# Editing a minibinder against a Sel1 repeat protein

Target, a Sel1 repeat family protein from Chryseobacterium (possibly a single domain): MFSCRTDPKNKDRDEFDAALIKKSSDLQLSGEYEALIELNIEYLKKAAKMGYKEGIGLCYLNMAEVNVSAGNYEKALFFSIKQKKI

Starting minibinder: SDDEFDQALRVLEFFRKVIEFMVDNKLESRGFFARKFERVLRKFVRKVERAARRVEDDDDTDEEVRKEARDIARFFRAAVKEEIDEIEELLD

Co-folded model of the target and the binder:
């Protein structure tokens, strides 16, 4: 008789990761950067409640990548450079 | 105007917070997070440098603006290098 049980924390963490990755990927492909930030803030709160520190780190990495992908910093930076000519 | 740096500085500030979180919590998979984070930082610098080159290559851009674009790109490259160096210490 085999008694092998999946750790409930591992199952919850696996489900967290899979959902976050899928939802983030979908929003990234559509360029929905504000929704991406909101999703990762929502998941950050979930990870905090679960005590899932790696999940918190994943949310931070996703938000950092969104900030880079969005490109808003580039436009603002070079618009202001050209305005300084005046 | 210092306000024109705010968006790019916000990106660097967020990276700093991520590094602090990783260090403070001794994350079990720090190597994975550190390597992905380094990749994101290098992408950030590449985008800033590419944008600076576009300003410098524009024939209508005067020399004062060209110099400022170079200075800005150099600033962000140096800031990112400091953060990458800290990340690489985590990989030791």
């Amino acid at each position: 008789m085999f008694s092998c049980r999946t750790d409930p924390k591992n199952k919850d963490r696996d489900e967290f990761d899979a959902a976050l990755i899928k939802k983030s990927s979908d929003l990234q492909l559509s360029g929905e950067y504000e929704a991406l930030i909101e999703l990762n803030i929502e998941y950050l709160k979930k990870a905090a409640k679960m005590g899932y520190k790696e999940g918190i780190g994943l949310c931070y990495l996703n938000m950092a990548e969104v900030n880079v992908s969005a490109g808003n910093y580039e436009k603002a930076l070079f618009f202001s450079i050209k305005q300084k000519k005046i | 105007s210092d306000d024109e740096f705010d968006q790019a500085l916000r990106v660097l500030e967020f990276f700093r917070k991520v590094i602090e979180f990783m260090v403070d919590n001794k994350l079990e998979s720090r190597g994975f997070f550190a390597r992905k984070f380094e990749r994101v930082l290098r992408k950030f610098v590449r985008k800033v440098e590419r944008a600076a080159r576009r300003v410098e290559d524009d024939d209508d851009t005067d020399e004062e603006v060209r110099k400022e674009a170079r200075d800005i790109a150099r600033f962000f490259r140096a800031a990112v290098k400091e953060e990458i160096d800290e990340i690489e210490e985590l990989l030791d």

All structures and outcomes here are computed rather than measured, with each edit's effect inferred from the predicted interface.

1. The first candidate carried Lys43→Arg and Phe44→Ala in the binder's second helix, and it underperformed in silico. Both original residues had rested against target Val68, and Phe44 also met Tyr73. The candidate could not be placed reliably. Arginine preserves the charge, whereas alanine removes a large hydrophobic surface, perhaps the costlier change. The starting design remained the incumbent.

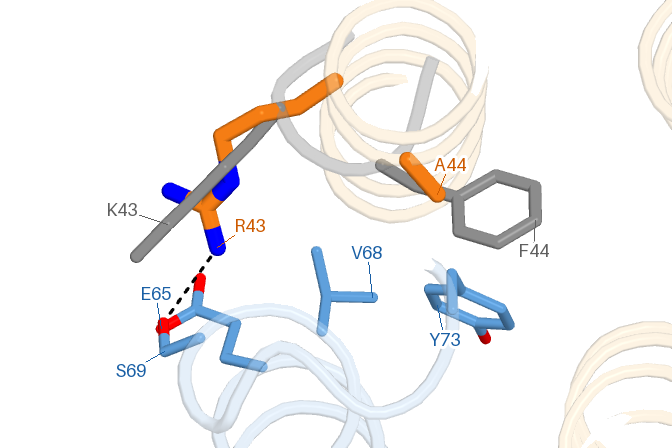
Lys43→Arg and Phe44→Ala near target Glu65, Val68, Ser69 and Tyr73, with old side chains gray, new ones orange and target residues blue. Throughout, dashed lines are the polar contacts of just the one model drawn; the description keeps to bonds found in a majority of the models.

2. Leu27→Asn with Val48→Thr was predicted to be deleterious and was dropped. Leu27, in a binder loop, had grazed target Lys53 and Glu54, while Val48 in the second helix lay against target Tyr73. No dependable binding mode emerged. Both edits made a nonpolar side chain polar, which may have discouraged its burial.

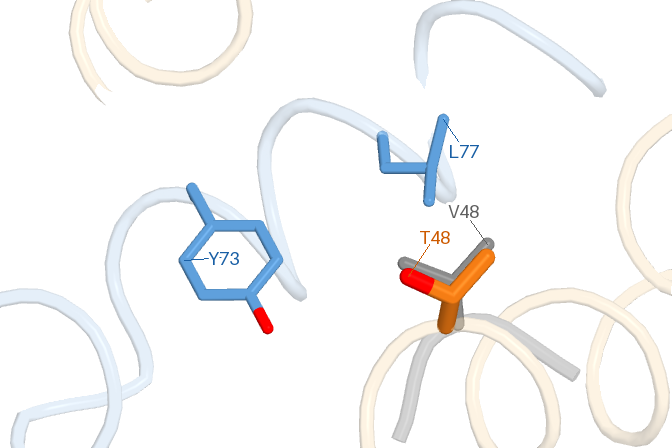
Val48→Thr beside target Tyr73 and Leu77.

3. With Gln7→Arg and Lys36→Arg, the modelled interaction became much stronger. In the first helix, Arg7 gave up glutamine's contact with target Tyr73 and found no steady partner. In the second, Arg36 kept lysine's contact with target Leu61 and added a hydrogen bond to Asn62 and a salt bridge to Glu65. Arginine's longer reach and broad guanidinium group plausibly explain the gain, although neither edit was tested alone. This candidate became the incumbent.

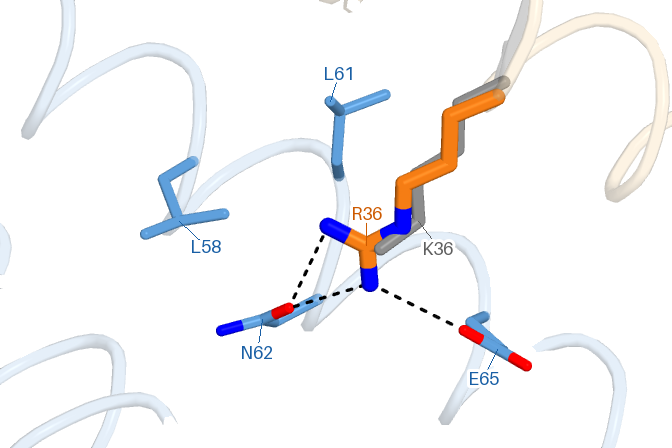
Lys36→Arg among target Leu58, Leu61, Asn62 and Glu65.

4. Glu4→Gly and Phe44→Trp were expected to reduce affinity sharply, so the incumbent stood. Binder Glu4 had touched target Ala76, and Phe44 had sat against target Val68 and Tyr73. The new complex was too uncertain to interpret. Glycine may have loosened the start of the first helix, and tryptophan may have been too bulky for its site.

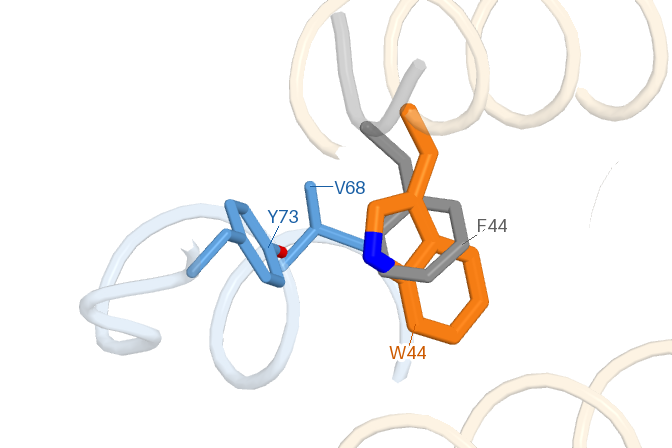
Phe44→Trp beside target Val68 and Tyr73.

5. The candidate bearing Phe21→Tyr and Lys47→Phe was expected to be a weaker binder and was set aside. Tyr21, in the first helix, retained contact with target Ile56, Gly57 and Tyr60 and formed a hydrogen bond to the Lys53 backbone. In the second helix, Lys47 had donated hydrogen bonds to the backbone of target Val68 and Ser69 while leaning on Val68 and Tyr73. Phenylalanine kept only the nonpolar contact with Val68, and binder Phe44 also lost Tyr73. These losses apparently outweighed the new bond and fresh contacts elsewhere.

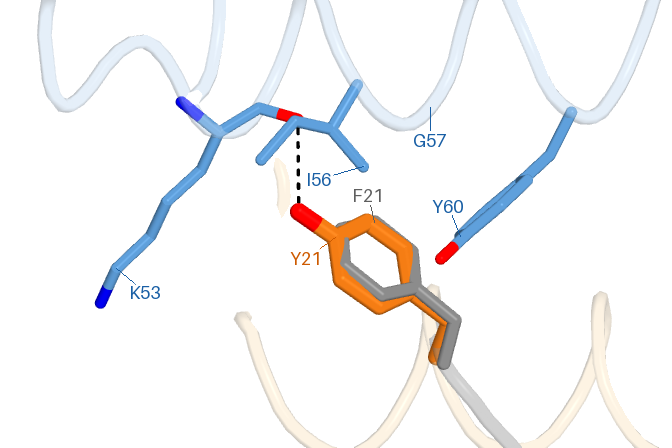
Phe21→Tyr near target Lys53, Ile56, Gly57 and Tyr60.

6. Val18→Ala together with Val48→Leu weakened the modelled interaction, and neither was kept. Leu48 met target Tyr73 as valine had, but Ala18 in the first helix scarcely reached Tyr60, against which valine had nestled. Binder Phe21 lost target Gly57 and Tyr60, and binder Phe15 lost Val68. Although binder Arg7 gained a hydrogen bond to target Asn67, the smaller residue at 18 may have left the helix less well seated.

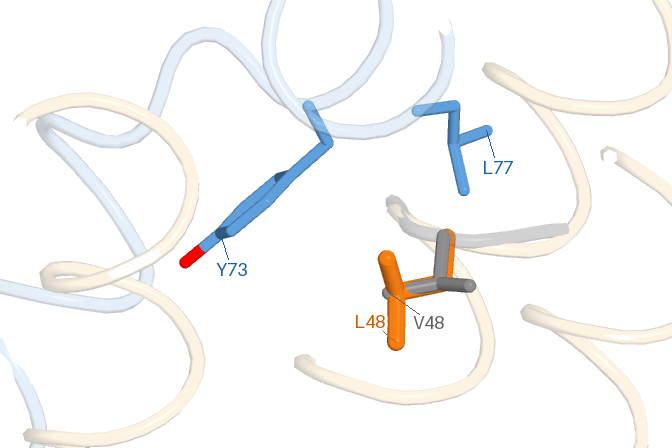
Val48→Leu beside target Tyr73 and Leu77.

7. Phe14→Asn and Ser29→His were predicted to be strongly deleterious and were discarded. Phe14, in the first helix, had covered target Tyr60, Met63 and Ala64, while Ser29 in the second only brushed Glu54. The model found no convincing placement. Putting a small amide against a hydrophobic patch seems the likelier cause, though histidine may have contributed.

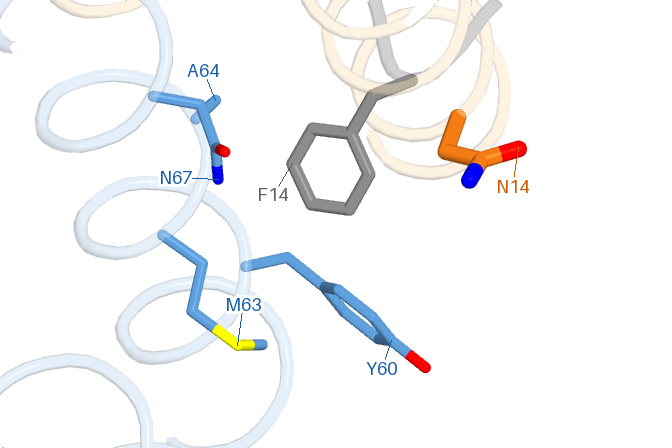
Phe14→Asn near target Tyr60, Met63, Ala64 and Asn67.

8. Arg36→Ile and Arg54→Glu, both in the second helix, gave a candidate that underperformed badly in silico, leaving the incumbent unchanged. Arg36 had formed a salt bridge with target Glu65 and a hydrogen bond with Asn62, and binder Arg54 had paired with target Glu74. No trustworthy complex was obtained. Isoleucine can make neither polar interaction, and glutamate would probably repel Glu74.

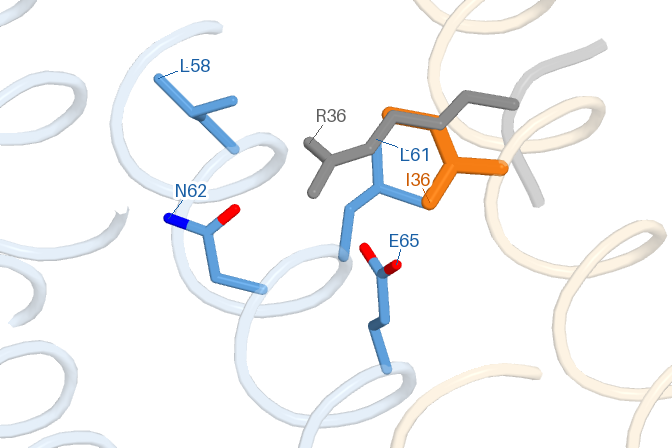
Arg36→Ile, laid onto the incumbent's pose, near target Leu58, Leu61, Asn62 and Glu65.

9. After Asn25→Asp and Ala69→Leu, the modelled interaction was far weaker, and the pair was rejected. Asn25, in the first helix, had lain against target Lys53, and Ala69 in the third had lightly touched Ile81. Aspartate beside lysine and leucine beside isoleucine both look chemically reasonable, yet the binder's position became uncertain. The earlier contacts do not explain this result.

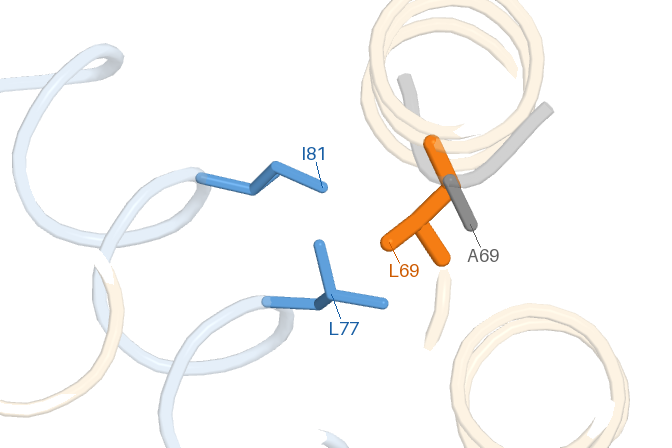
Ala69→Leu near target Leu77 and Ile81.

10. Glu4→Asp with Phe44→Val was expected to reduce affinity greatly and was not adopted. The original residues had met target Ala76 and the Val68–Tyr73 patch, respectively, but the candidate had no well-defined binding mode. Both replacements are shorter and less comfortable in a helix. Valine, though hydrophobic, may have been unable to reach across the patch.

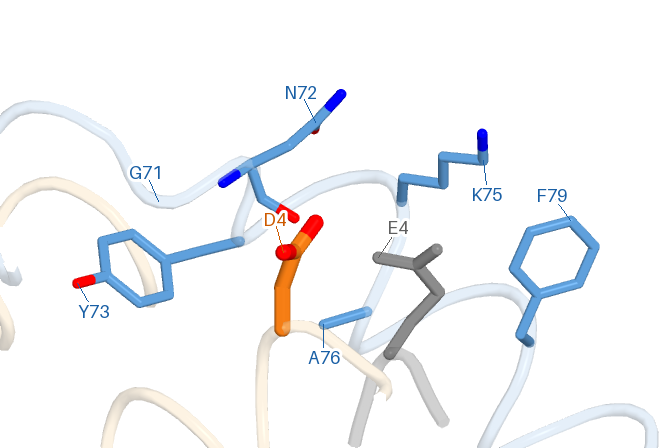
Glu4→Asp, laid onto the incumbent's pose, near target Asn72, Tyr73, Ala76 and Phe79.

11. The edits Val40→Ala and Glu64→Lys produced a weaker predicted binder, and the incumbent stayed. Val40, in the second helix, had fitted against target Ala64, Glu65 and Val68, whereas alanine only skimmed the latter two. Binder residue 64, in the third helix, had no lasting target contact with either charge. Reduced packing at position 40 is therefore the more direct explanation.

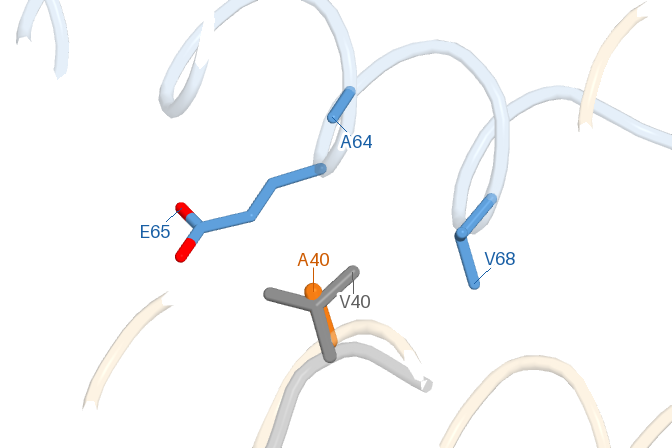
Val40→Ala facing target Ala64, Glu65 and Val68.

12. Glu28→Tyr and Ala52→Asp were predicted to be roughly neutral and were not carried forward. Glu28 in the loop had been at the fringe of target Glu54, and Ala52 in the second helix at the fringe of Leu77. Neither replacement held a target contact. Nearby, binder Arg30 gained a salt bridge to target Glu54, and binder Leu27 exchanged Lys53 for Glu54. The edited positions seemed peripheral enough to tolerate quite different chemistry.

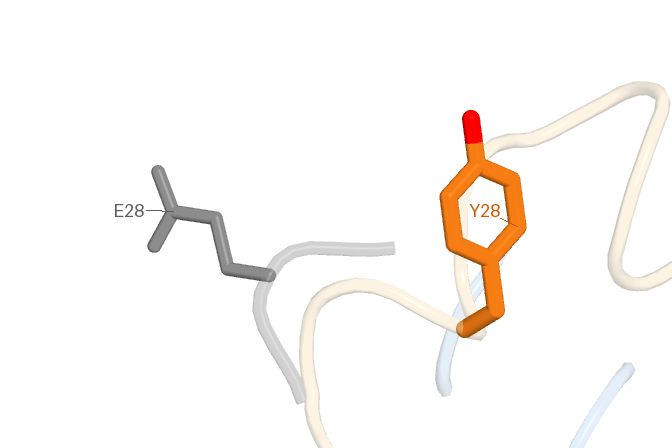
Glu28→Tyr, with the old binder laid onto the new pose and no target residue close enough to draw.

13. Lys47→Met combined with Ala69→Phe fell far below the incumbent in silico and was abandoned. Phe69 spread over target Leu77, Phe78 and Ile81, where alanine had hardly made contact. Met47 still met target Tyr73 but lost Val68 and the backbone hydrogen bonds. Binder Lys43 also lost its hydrogen bond to target Ser69, and binder Phe44 lost Val68. Methionine approximates lysine's shape without its amino group, which suggests that this group mattered, though Phe69 could also have disturbed the fit.

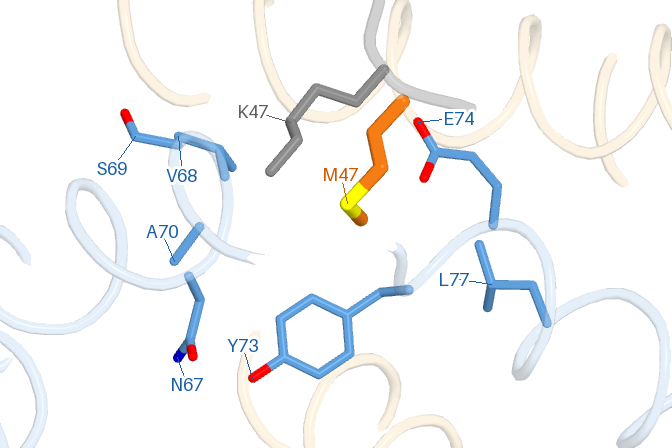
Lys47→Met near target Val68, Ser69, Tyr73 and Glu74.

14. Asn25→Asp and Lys47→Ala were expected to make a much weaker binder, so both were left behind. Asp25 lost asparagine's contact with target Lys53 instead of forming a salt bridge. Ala47 retained Tyr73 but neither Val68 nor the backbone hydrogen bonds. Every replacement of Lys47 had now removed those bonds and accompanied a decline, but Asp25 had also appeared in another disfavored pair, so either edit could be responsible.

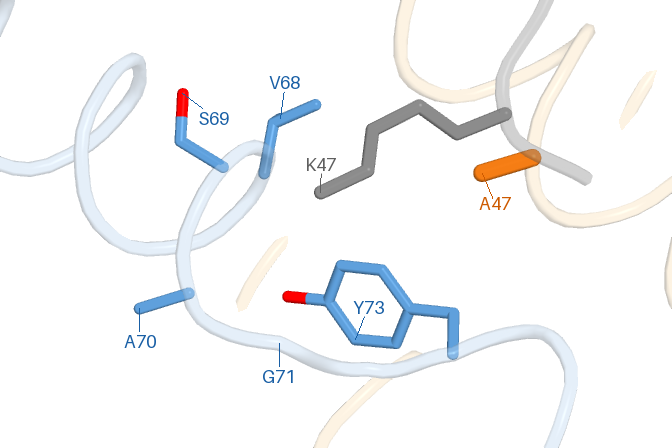
Lys47→Ala near target Val68, Ser69, Gly71 and Tyr73.

15. Val11→Ile and Phe44→Ser greatly weakened the modelled interaction, and the incumbent was retained. Val11, in the first helix, had made glancing contact with target Asn67, Val68 and Tyr73. The candidate's placement was unreliable. Isoleucine is a modest enlargement, so suspicion falls mainly on serine, which is small and polar where Phe44 had covered Val68 and Tyr73.

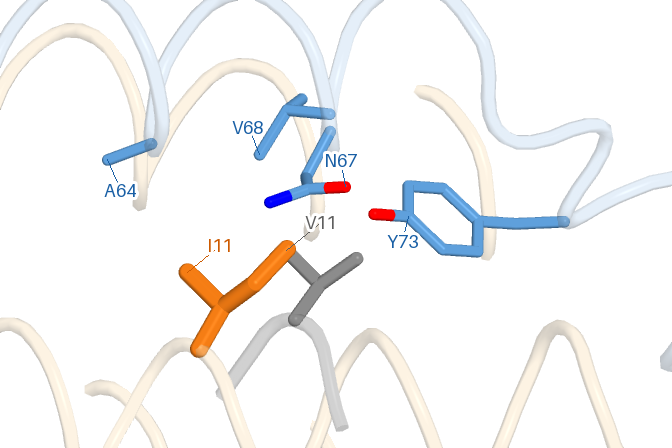
Val11→Ile near target Ala64, Asn67, Val68 and Tyr73.

16. Leu27→Phe with Phe44→Leu was expected to enhance affinity. Phe27 extended the loop's contact from target Lys53 to Glu54 as well, and Leu44 preserved contact with Val68 and Tyr73. The binder also shifted: its Phe5 reached target Tyr73, its Val11 took over Met63 and Ala64 from Phe14, and its Glu4 left Ala76. Leucine seemed to supply enough nonpolar reach without needing a ring, although either edit could have driven the gain. This candidate became the incumbent.

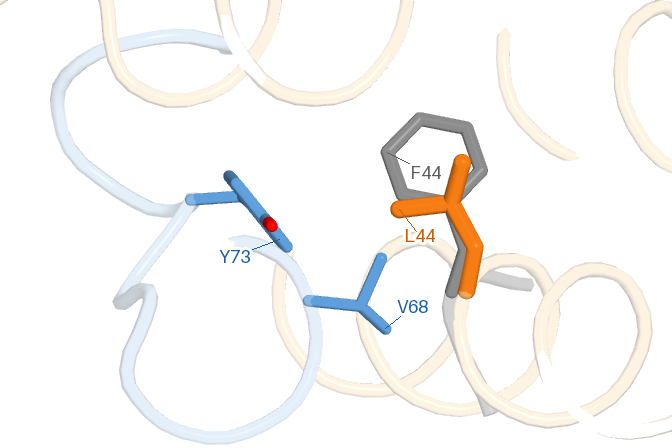
Phe44→Leu beside target Val68 and Tyr73.

17. Met22→Asn and Lys43→Trp were predicted to be highly deleterious and were rejected. Met22, in the first helix, had rested on target Lys53 and Glu54, while Lys43 lay along Val68 and Ser69 and hydrogen-bonded to Ser69. No credible complex was predicted. Asparagine lacks methionine's nonpolar length, and a rigid indole may have been unable to reproduce lysine's contacts.

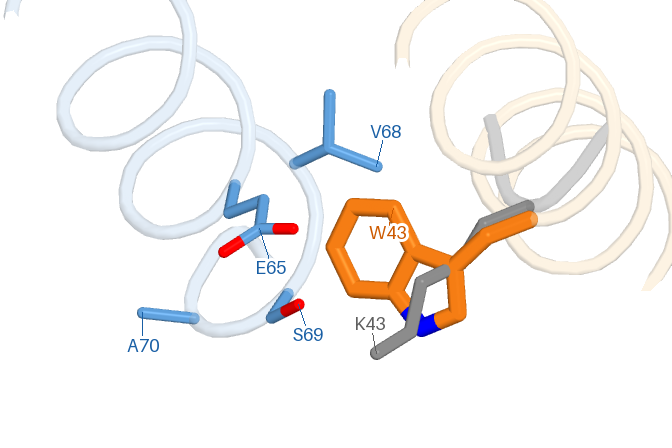
Lys43→Trp, laid onto the incumbent's pose, near target Glu65, Val68, Ser69 and Ala70.

Candidate 16 was the best overall, carrying Gln7→Arg, Leu27→Phe, Lys36→Arg and Phe44→Leu. Its interface was confidently modelled, and it was expected to be a much stronger binder than the starting design.

Final minibinder: SDDEFDRALRVLEFFRKVIEFMVDNKFESRGFFARRFERVLRKLVRKVERAARRVEDDDDTDEEVRKEARDIARFFRAAVKEEIDEIEELLD

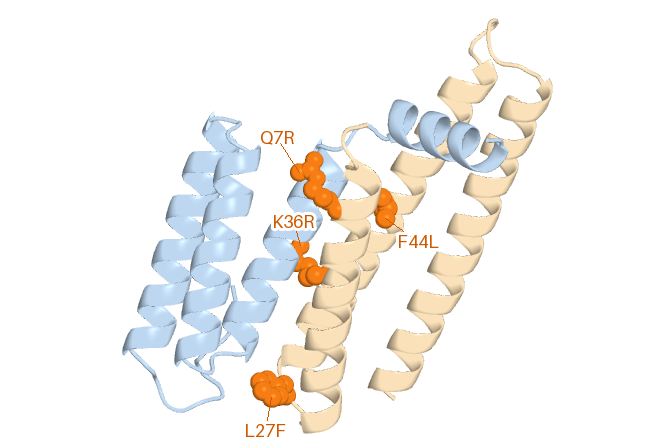
The final complex, with the target pale blue, the binder pale orange and side chains that differ from the start shown as orange spheres.

Because edits came in pairs, the preferences of single positions remain inferences. The predictions favor hydrophobic coverage of the target helix running from Lys53 to Ser69. Binder Phe14, Phe15 and Val18 gathered around target Tyr60, Val40 met Ala64 and Val68, and Met22 and Phe27 lay along Lys53 and Glu54. Against target Val68 and Tyr73, binder position 44 suited leucine or phenylalanine, while candidates with alanine, serine, valine or tryptophan fared worse.

The predictions also favor long, positively charged side chains on the binder's second helix: Lys43 at target Ser69, Lys47 at the backbone around Ser69, Arg54 near Glu74, and Arg36 over Leu61. Arg36's salt bridge to Glu65 was absent from the final model, so that particular bond may be dispensable. The models argue against shrinking the hydrophobic contacts or making them polar, replacing Lys47 with a nonpolar residue, placing an acid opposite target Glu74, and introducing aspartate at binder position 25 or larger residues at 69.